Q: What is the target?

A: Doc, the "death on curing" toxin from Sphingomonas, or possibly one domain of it. The binder is an antibody Fv. All structures and outcomes here are computed predictions, and none comes from an experiment.

Q: Here is the target sequence: MKQLRWSRDARSDMSAIDAYYRPRNIPFAQRVLAQAVAAGRMLQQHPQAGQMIDDEGLRKWRVARTPYILLYRDTGTLLHIVRVMHAAQDWQSELP

And the starting Fv: VH: QVQLVQSGAEVKKPGSSVKVSCKASGYTSDDLRINWVRQAPGQGLEWMGRVLLEEGSTDYAEKFKKRVTITADKSTSTAYMELSSLRSEDTAVYYCARLRYTRFYFGYWGQGTLVTVSS VL: EIVLTQSPDFQSVTPKEKVTITCSANSAVRRIYWYQQKPDQSPKLWVHGTSNLESGVPSRFSGSGSGTDFTLTINSLEAEDAATYYCHHARASGSTFGGGTKVEIK

The predicted pose of the binder on its target:
């Protein structure tokens, strides 16, 4: 019964990535969208799969075959994708 | 841009209850977790609990667990903190806040709500 | 339950001198957050994740520590730094604040 939800911020992140890459590299833009959706569905079934990265239960998961990471929470009834970020920017988060 | 706006000051008698509201004005994120923190006059900060605004799930500090109820109304983007069986030592400023634990979030504090408990 | 003990409760310090505030946990914690609060104002996050200064925080501030012992330092006190400072720790199920350290200009 866990619902999968993409936050407004996460949808905006995906839109920005797509807007940048679609005119530059359509196959890459398509892969990012497809792999991010697939990752979200996997996390819906396996919410503990990602590494916890803050003190309040935020987790990260690498989007396969892309340089992107999903940031997400499991609130019990909700699998909430909070952000989509480039792995190079992962250093700037409060990772352990 | 984003603000947490609290209800106004209240004067209450011992034994009564108070319900303080906290509206997220201009906020568009649905990962908003609202914390309640109080501060008695001349004293330190005391975390009471929190709520995920979108879902209503809560965590409570053990000290307050039996007397506090924190709720959320996602349709109005408002969190509520109700403290029952008030005593004089509950006189404090009550803050709502988004506390920041990663660099991806900005924190914000409400303006505070003074609750005075006196006979 | 994590308990954070700050020391000292109060210091009156001559301008330009160093201020040191400590925060001790009753068991190891991963990291500490520092807040600044001036009279009649809401607290402001000052140091994120033990040692990362928030935007706009002067470089005279620094945070350090690990395990059970953490420190906030002001290497040359300015008048605007007079405030109360709180350490803070969070876990997935809740959080806690230290008792605070009031810093005044002598």
């Amino acid at each position: 019964m866990k619902q999968l939800r993409w936050s407004r911020d996460a949808r905006s992140d995906m839109s920005a990535i797509d807007a940048y890459y679609r005119p530059r590299n359509i196959p890459f833009a398509q892969r990012v969208l497809a792999q991010a959706v697939a990752a979200g569905r996997m996390l819906q079934q396996h919410p503990q799969a990602g590494q916890m990265i803050d003190d309040e239960g935020l987790r990260k998961w690498r989007v396969a075959r892309t340089p992107y990471i999903l940031l997400y929470r499991d609130t019990g009834t909700l699998l909430h994708i909070v952000r989509v970020m480039h792995a190079a920017q992962d250093w700037q988060s409060e990772l352990p | 841009q984003v603000q947490l706006v609290q209800s106004g000051a209240e004067v209450k008698k011992p034994g009564s209850s108070v319900k303080v509201s906290c509206k997220a004005s201009g906020y568009t994120s649905d990962d908003l977790r609202i914390n309640w923190v109080r501060q008695a006059p001349g004293q330190g900060l005391e975390w009471m609990g929190r709520v995920l605004l979108e879902e209503g799930s809560t965590d409570y500090a053990e000290k307050f667990k039996k007397r506090v109820t924190i709720t959320a109304d996602k349709s109005t983007s408002t969190a509520y903190m109700e403290l029952s069986s008030l005593r004089s030592e509950d006189t404090a400023v009550y803050y709502c806040a988004r506390l920041r634990y990663t660099r991806f979030y900005f924190g914000y504090w409400g303006q505070g709500t003074l609750v005075t408990v006196s006979s | 339950e994590i308990v954070l003990t700050q020391s000292p409760d109060f210091q009156s310090v001559t301008p330009k001198e160093k201020v040191t505030i400590t925060c001790s946990a009753n068991s190891a914690v991963r990291r500490i957050y520092w807040y600044q609060q001036k009279p009649d104002q809401s607290p402001k996050l000052w140091v994120h994740g033990t040692s990362n200064l928030e935007s706009g925080v002067p470089s005279r501030f620094s945070g350090s520590g690990s395990g059970t012992d953490f420190t906030l330092t002001i290497n040359s006190l300015e008048a605007e730094d007079a405030a109360t400072y709180y350490c803070h720790h969070a876990r997935a199920s809740g959080s806690t604040f230290g008792g605070g350290t009031k810093v005044e200009i002598k």

Where does it sit?

A: Across the target's acidic Asp54–Glu56 loop and strands bearing Leu71, Arg73 and Val82, reaching Glu94 near the C-terminus. Numbering is sequential along each chain. Antibody residues are marked VH or VL, and unmarked residues are the target's. Each variant builds on the incumbent, the best design so far.

Q: What is the expected binding outcome of VH R33Y/R100V?

A: Probably greatly diminished binding. VH Arg33 in CDR-H1 forms a salt bridge with Glu56, which tyrosine cannot do, while VH Arg100 in CDR-H3 has no steady contact. The variant cannot be placed reliably, and either mutation could be responsible.

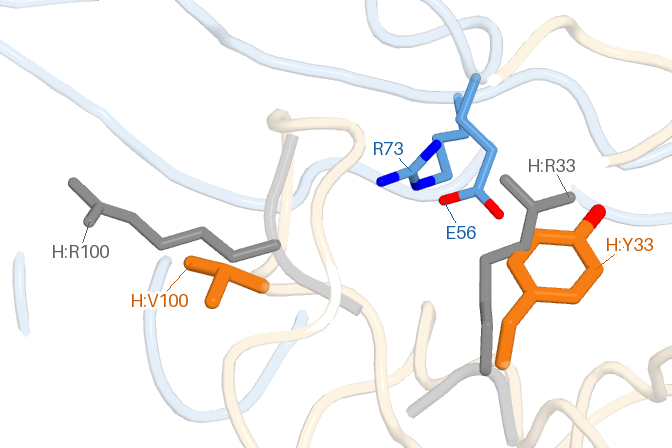
VH R33Y/R100V overlaid on the incumbent's pose near Glu56 and Arg73, with old side chains gray, new ones orange and target residues blue. Only one of the repeated predictions is pictured each time, with dashes for its possible hydrogen bonds; the text goes by what most predictions agree on, which may be fewer bonds.

Q: Is VH R100V/F104W worse at binding than the incumbent?

A: Yes, it is predicted to be far worse. VH Phe104 in CDR-H3 rests against Leu71 and Met85, but the variant has no dependable pose. Suspicion falls on VH R100V, common to both variants so far.

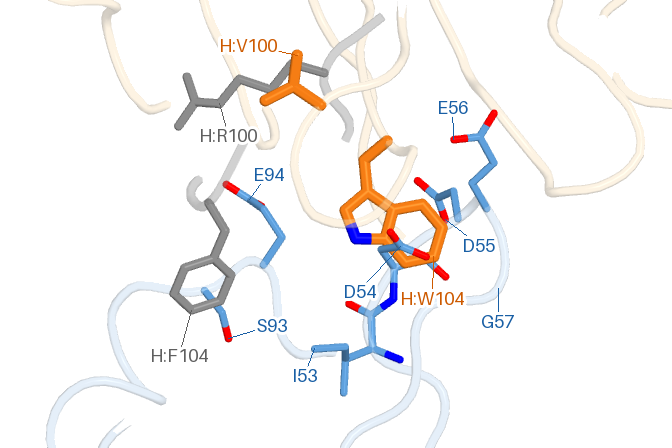
VH R100V/F104W overlaid on the incumbent's pose near Ile53–Gly57 and Glu94.

Q: Can VH F104W with VL A90S out-bind the incumbent?

A: No, it ties in the prediction. VH Trp104 keeps the hydrophobic contacts with Leu71 and Met85. In CDR-L3, VL Ala90 only grazes Asp55, whereas serine hydrogen-bonds to Glu56, with no net benefit for the pair.

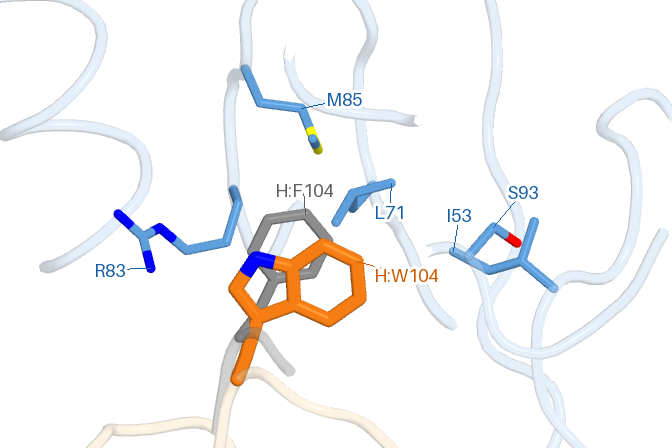
VH F104W beside Ile53, Leu71 and Met85.

Q: What is expected of VH R33Y/L52Y with VL A90S?

A: Probably greatly improved binding, making this the incumbent. VH Tyr33 gives up the Glu56 salt bridge but lies against Arg73, replacing a like-charge encounter. VL Ser90 hydrogen-bonds to Glu56. In CDR-H2, VH Leu52 hardly reaches Thr75, while tyrosine covers Arg73, Thr75 and His80 and hydrogen-bonds to the histidine. Aromatic rings plausibly suit this surface, though no single mutation can be credited.

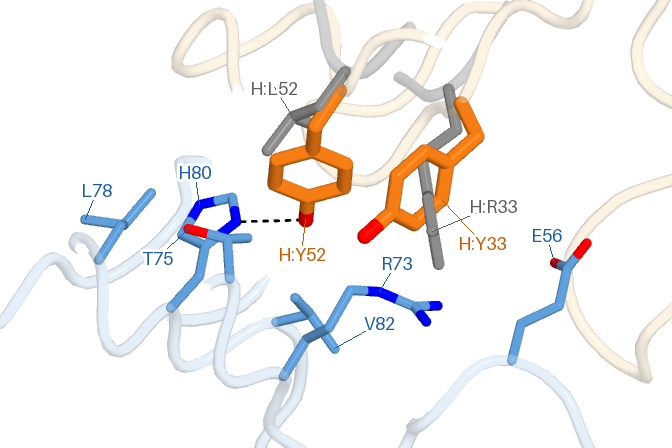
VH R33Y/L52Y among Glu56, Arg73, Thr75 and His80.

Q: Is VH R100V alone worse than the incumbent?

A: Yes, far worse by prediction, with no reliable placement. VH Arg100 now touches Glu56. Since valine also fares badly where that contact is absent, arginine may support the CDR-H3 conformation or supply useful charge near the acidic loop.

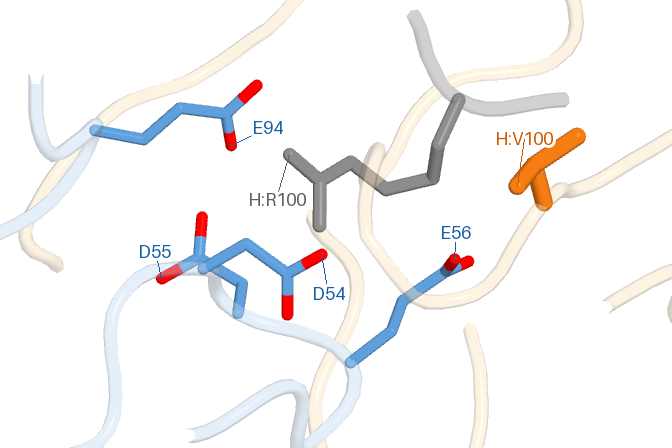
VH R100V overlaid on the incumbent's pose near Asp54, Asp55 and Glu56.

Q: Can VH F104Y out-bind the incumbent?

A: No, it is predicted to fall far short. VH Phe104 sits against Leu71 and Arg83, and tyrosine leaves the complex unresolved. Its hydroxyl may be costly to bury against this greasy patch.

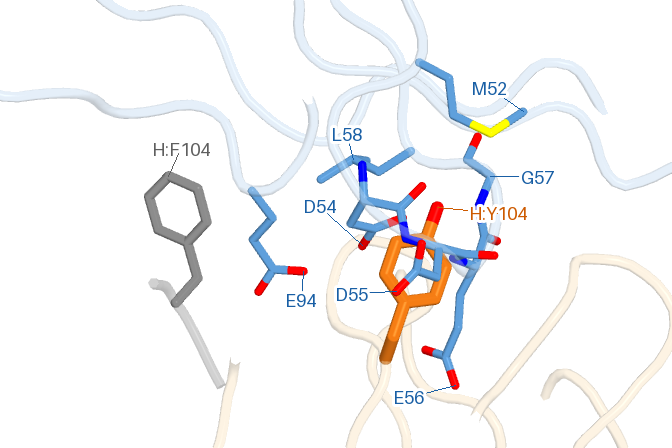
VH F104Y overlaid on the incumbent's pose near Met52, Leu58 and Glu94.

Q: What is the expected outcome of VH F104W/F106K?

A: Probably improved binding, and both mutations carry forward. VH Trp104 contacts Leu71 and Met85 in place of Leu71 and Arg83, a more hydrophobic pairing. VH residue 106, also in CDR-H3, has no steady contact before or after. Tryptophan was part of an earlier tie, so the gain cannot simply be assigned to it.

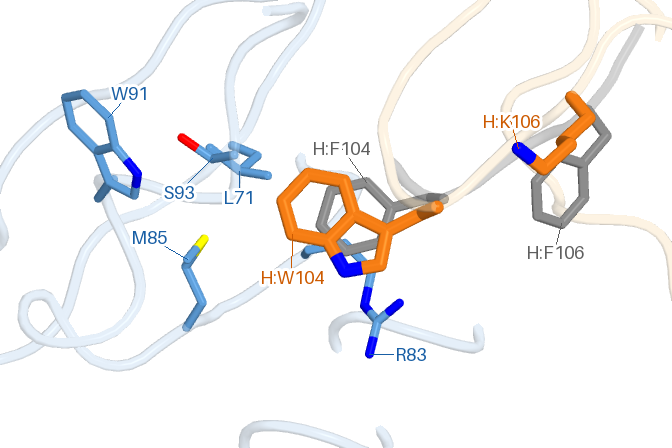
VH F104W/F106K with Leu71, Arg83, Met85 and Trp91.

Q: Is VL S95G worse at binding than the incumbent?

A: No, it is predicted to be better and becomes the incumbent. Neither residue at this CDR-L3 position steadily touches the target. Elsewhere, VH Tyr33 gains Glu56 and VH Tyr101 gains Asp55 and Glu56, while VH Arg100 leaves Glu56 and VL Ala92 loses its backbone bond to Asp55. Glycine's flexibility may let the loops settle differently.

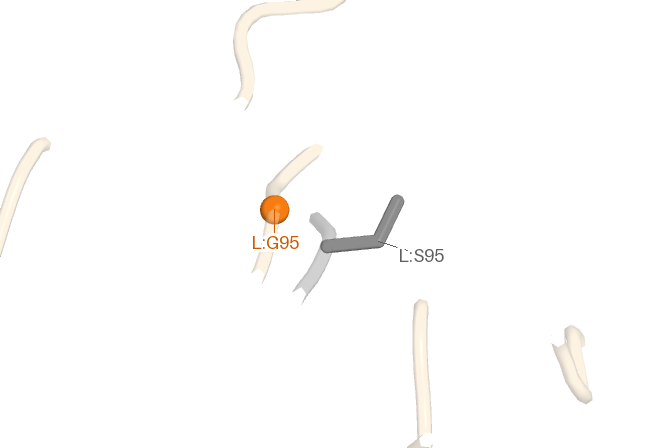
VL S95G, with no target residue close enough to draw.

Q: Can VH S57D out-bind the incumbent?

A: No, it falls short in the prediction. Aspartate keeps this CDR-H2 serine's hydrogen bonds to Thr75 and Thr77 and adds contacts. However, VH Glu55 loses its bonds to both threonines and pairs with Arg5. Two neighboring carboxylates may compete for one small loop.

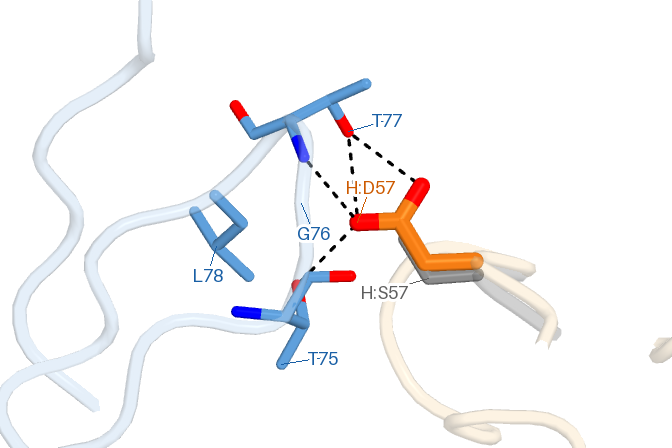
VH S57D beside Thr75, Gly76 and Thr77.

Q: What is expected of VH E55D/G107P?

A: Probably unchanged binding, so the incumbent stays. The shorter VH Asp55 still bonds to Thr75 and Thr77 and touches Leu78. VH residue 107 in CDR-H3 remains without steady contact. VH Arg100 gains a salt bridge with Asp54 but nears Arg73, and VH Tyr101 leaves the acidic loop.

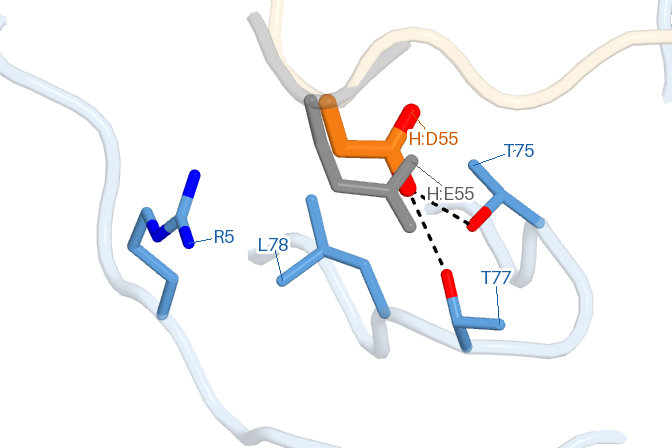
VH E55D beside Thr75, Thr77 and Leu78.

Q: Is VH G107P alone worse than the incumbent?

A: Yes, it is predicted to be worse. Proline has no steady target contact, but its rigid backbone may reshape CDR-H3. VH Tyr33 and VH Tyr101 lose the acidic loop, and VH Arg100 again approaches Arg73. This suggests VH E55D offsets a cost in the preceding variant.

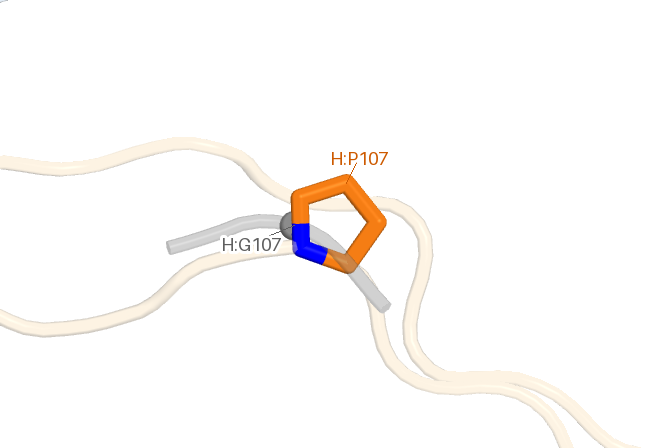
VH G107P, with no target residue close enough to draw.

Q: Can VH Y105R out-bind the incumbent?

A: No, the prediction is a tie, and the incumbent stays. VH Tyr105 in CDR-H3 only brushes Glu56, so there seems little to lose. Arginine lands near the like-charged Arg73 without an evident penalty.

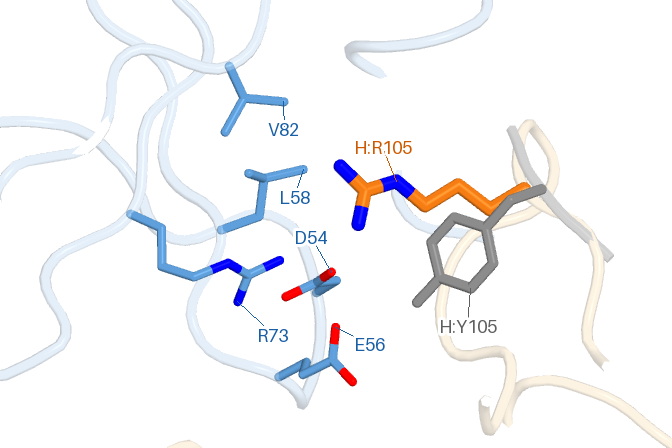
VH Y105R near Glu56, Arg73 and Val82.

Q: What is the expected outcome of VH D31R with VL Y33R?

A: Probably greatly diminished binding, in a different pose. VH Asp31 in CDR-H1 pairs with Arg73 and touches Val82. Arginine instead pairs with Asp9 and Asp13, close to the positive Arg83. In CDR-L1, VL Arg33 replaces tyrosine's hydrogen bond to Asp55 with salt bridges to Asp55 and Glu56. The new charge pairs apparently cannot compensate for the original fit.

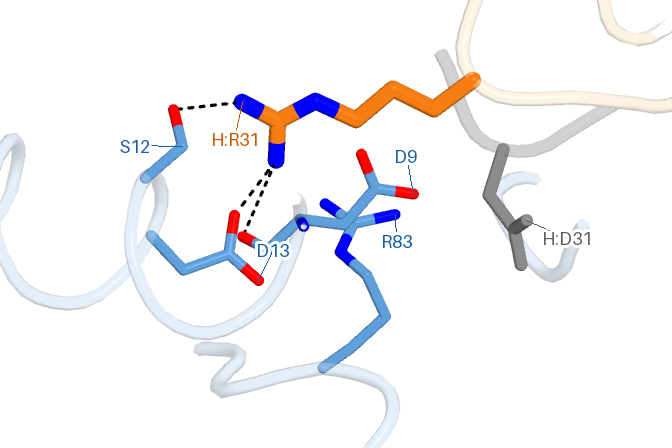
VH D31R near Asp9, Asp13 and Arg83, with the old binder laid onto the new pose.

Q: Is VH T28D/R50E/E54R worse than the incumbent?

A: Yes, it is predicted to be far worse, with no credible pose. VH Thr28 in CDR-H1 bonds to Arg8 through its backbone. In CDR-H2, VH Arg50 skims Glu56 and VH Glu54 pairs with Arg5. Both charge reversals would bring like charges together, a plausible but unisolated cause.

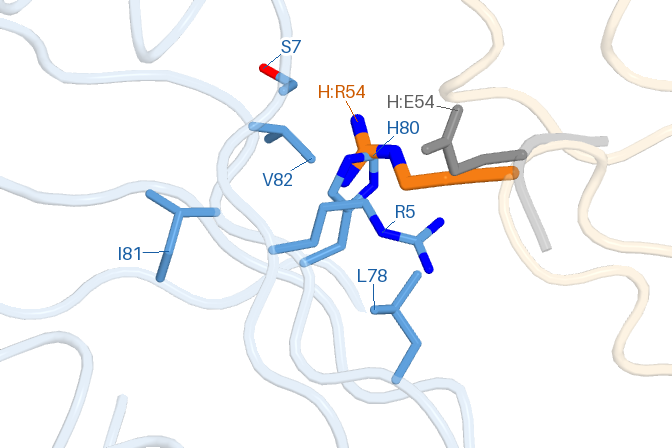
VH E54R overlaid on the incumbent's pose near Arg5, Leu78 and His80.

Q: Can VH E55I/S57A/Y101E out-bind the incumbent?

A: No, it is expected to fall far short and cannot be positioned reliably. Isoleucine and alanine lack the side-chain groups that bond to Thr75 and Thr77, while VH Glu101 would put an acid where tyrosine meets Asp55 and Glu56. Any of these could contribute.

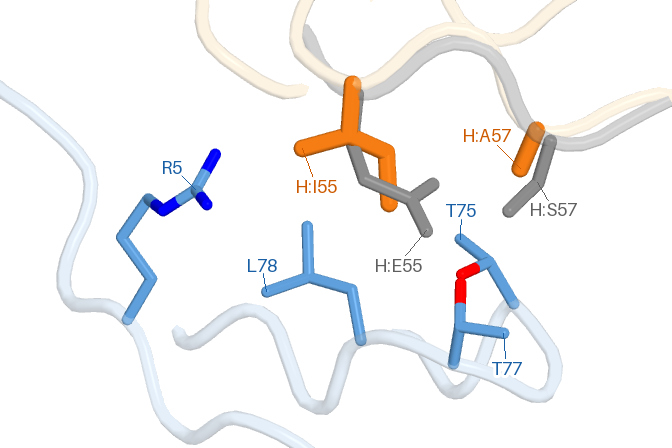
VH E55I/S57A overlaid on the incumbent's pose near Thr75, Thr77 and Leu78.

Q: What is expected of VH Y52H with VL R91K?

A: Probably greatly diminished binding, with a shifted pose. VH Tyr52 spans Arg73, Thr75, Leu78 and His80, whereas the smaller histidine scarcely reaches His80. VL Lys91 in CDR-L3 contacts Asp55 more fully than arginine does. Losing the tyrosine's coverage seems the likelier cause, though the mutations are not separated.

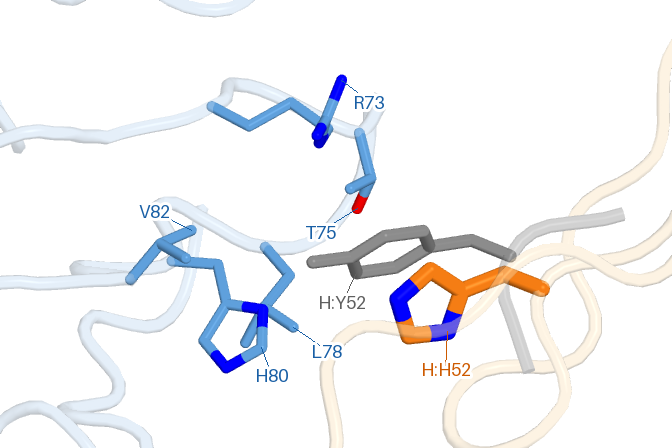
VH Y52H among Arg73, Thr75, Leu78 and His80.

Q: Which design is best overall?

A: The one combining VH R33Y/L52Y/F104W/F106K with VL A90S/S95G. It is predicted to bind far better than the start, with a confidently modelled interface.

Its sequence is: VH: QVQLVQSGAEVKKPGSSVKVSCKASGYTSDDLYINWVRQAPGQGLEWMGRVYLEEGSTDYAEKFKKRVTITADKSTSTAYMELSSLRSEDTAVYYCARLRYTRWYKGYWGQGTLVTVSS VL: EIVLTQSPDFQSVTPKEKVTITCSANSAVRRIYWYQQKPDQSPKLWVHGTSNLESGVPSRFSGSGSGTDFTLTINSLEAEDAATYYCHHSRASGGTFGGGTKVEIK

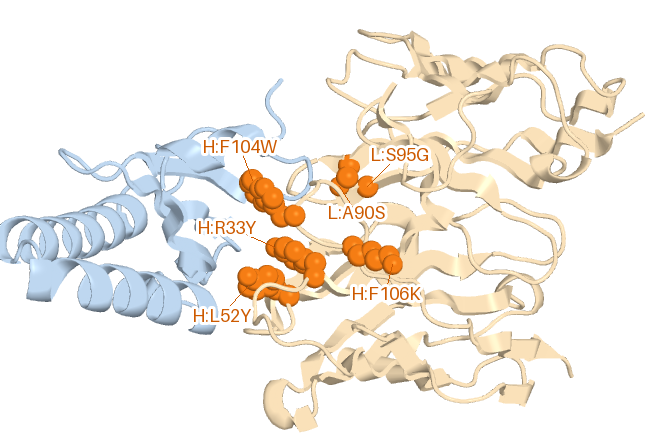
The final complex, with the target pale blue, the binder pale orange and side chains that differ from the start as orange spheres.

Q: What does this target want from a binder?

A: The predictions favor aromatic cover for its strands: VH Tyr33 and VH Tyr52 around Arg73 and His80, and a large hydrophobic ring at VH 104, where tryptophan finally meets Ile53, Leu58, Leu71 and Gln92.

They favor acids at VH 31 and VH 54 facing Arg73 and Arg5, and hydrogen-bonding side chains at VH 55 and VH 57 for Thr75 and Thr77. The acidic loop is held by VH Tyr101, VL Tyr33, VL Ser90 and a salt bridge from VL Arg31. VH Arg100 and the glycines at VH 107 and VL 95 seem to help indirectly.

They disfavor valine at VH 100, tyrosine at VH 104, an extra acid at VH 57 and proline alone at VH 107. Variants that reverse paired charges or shrink VH Tyr52 also fare badly, although those mutations appear only in combinations.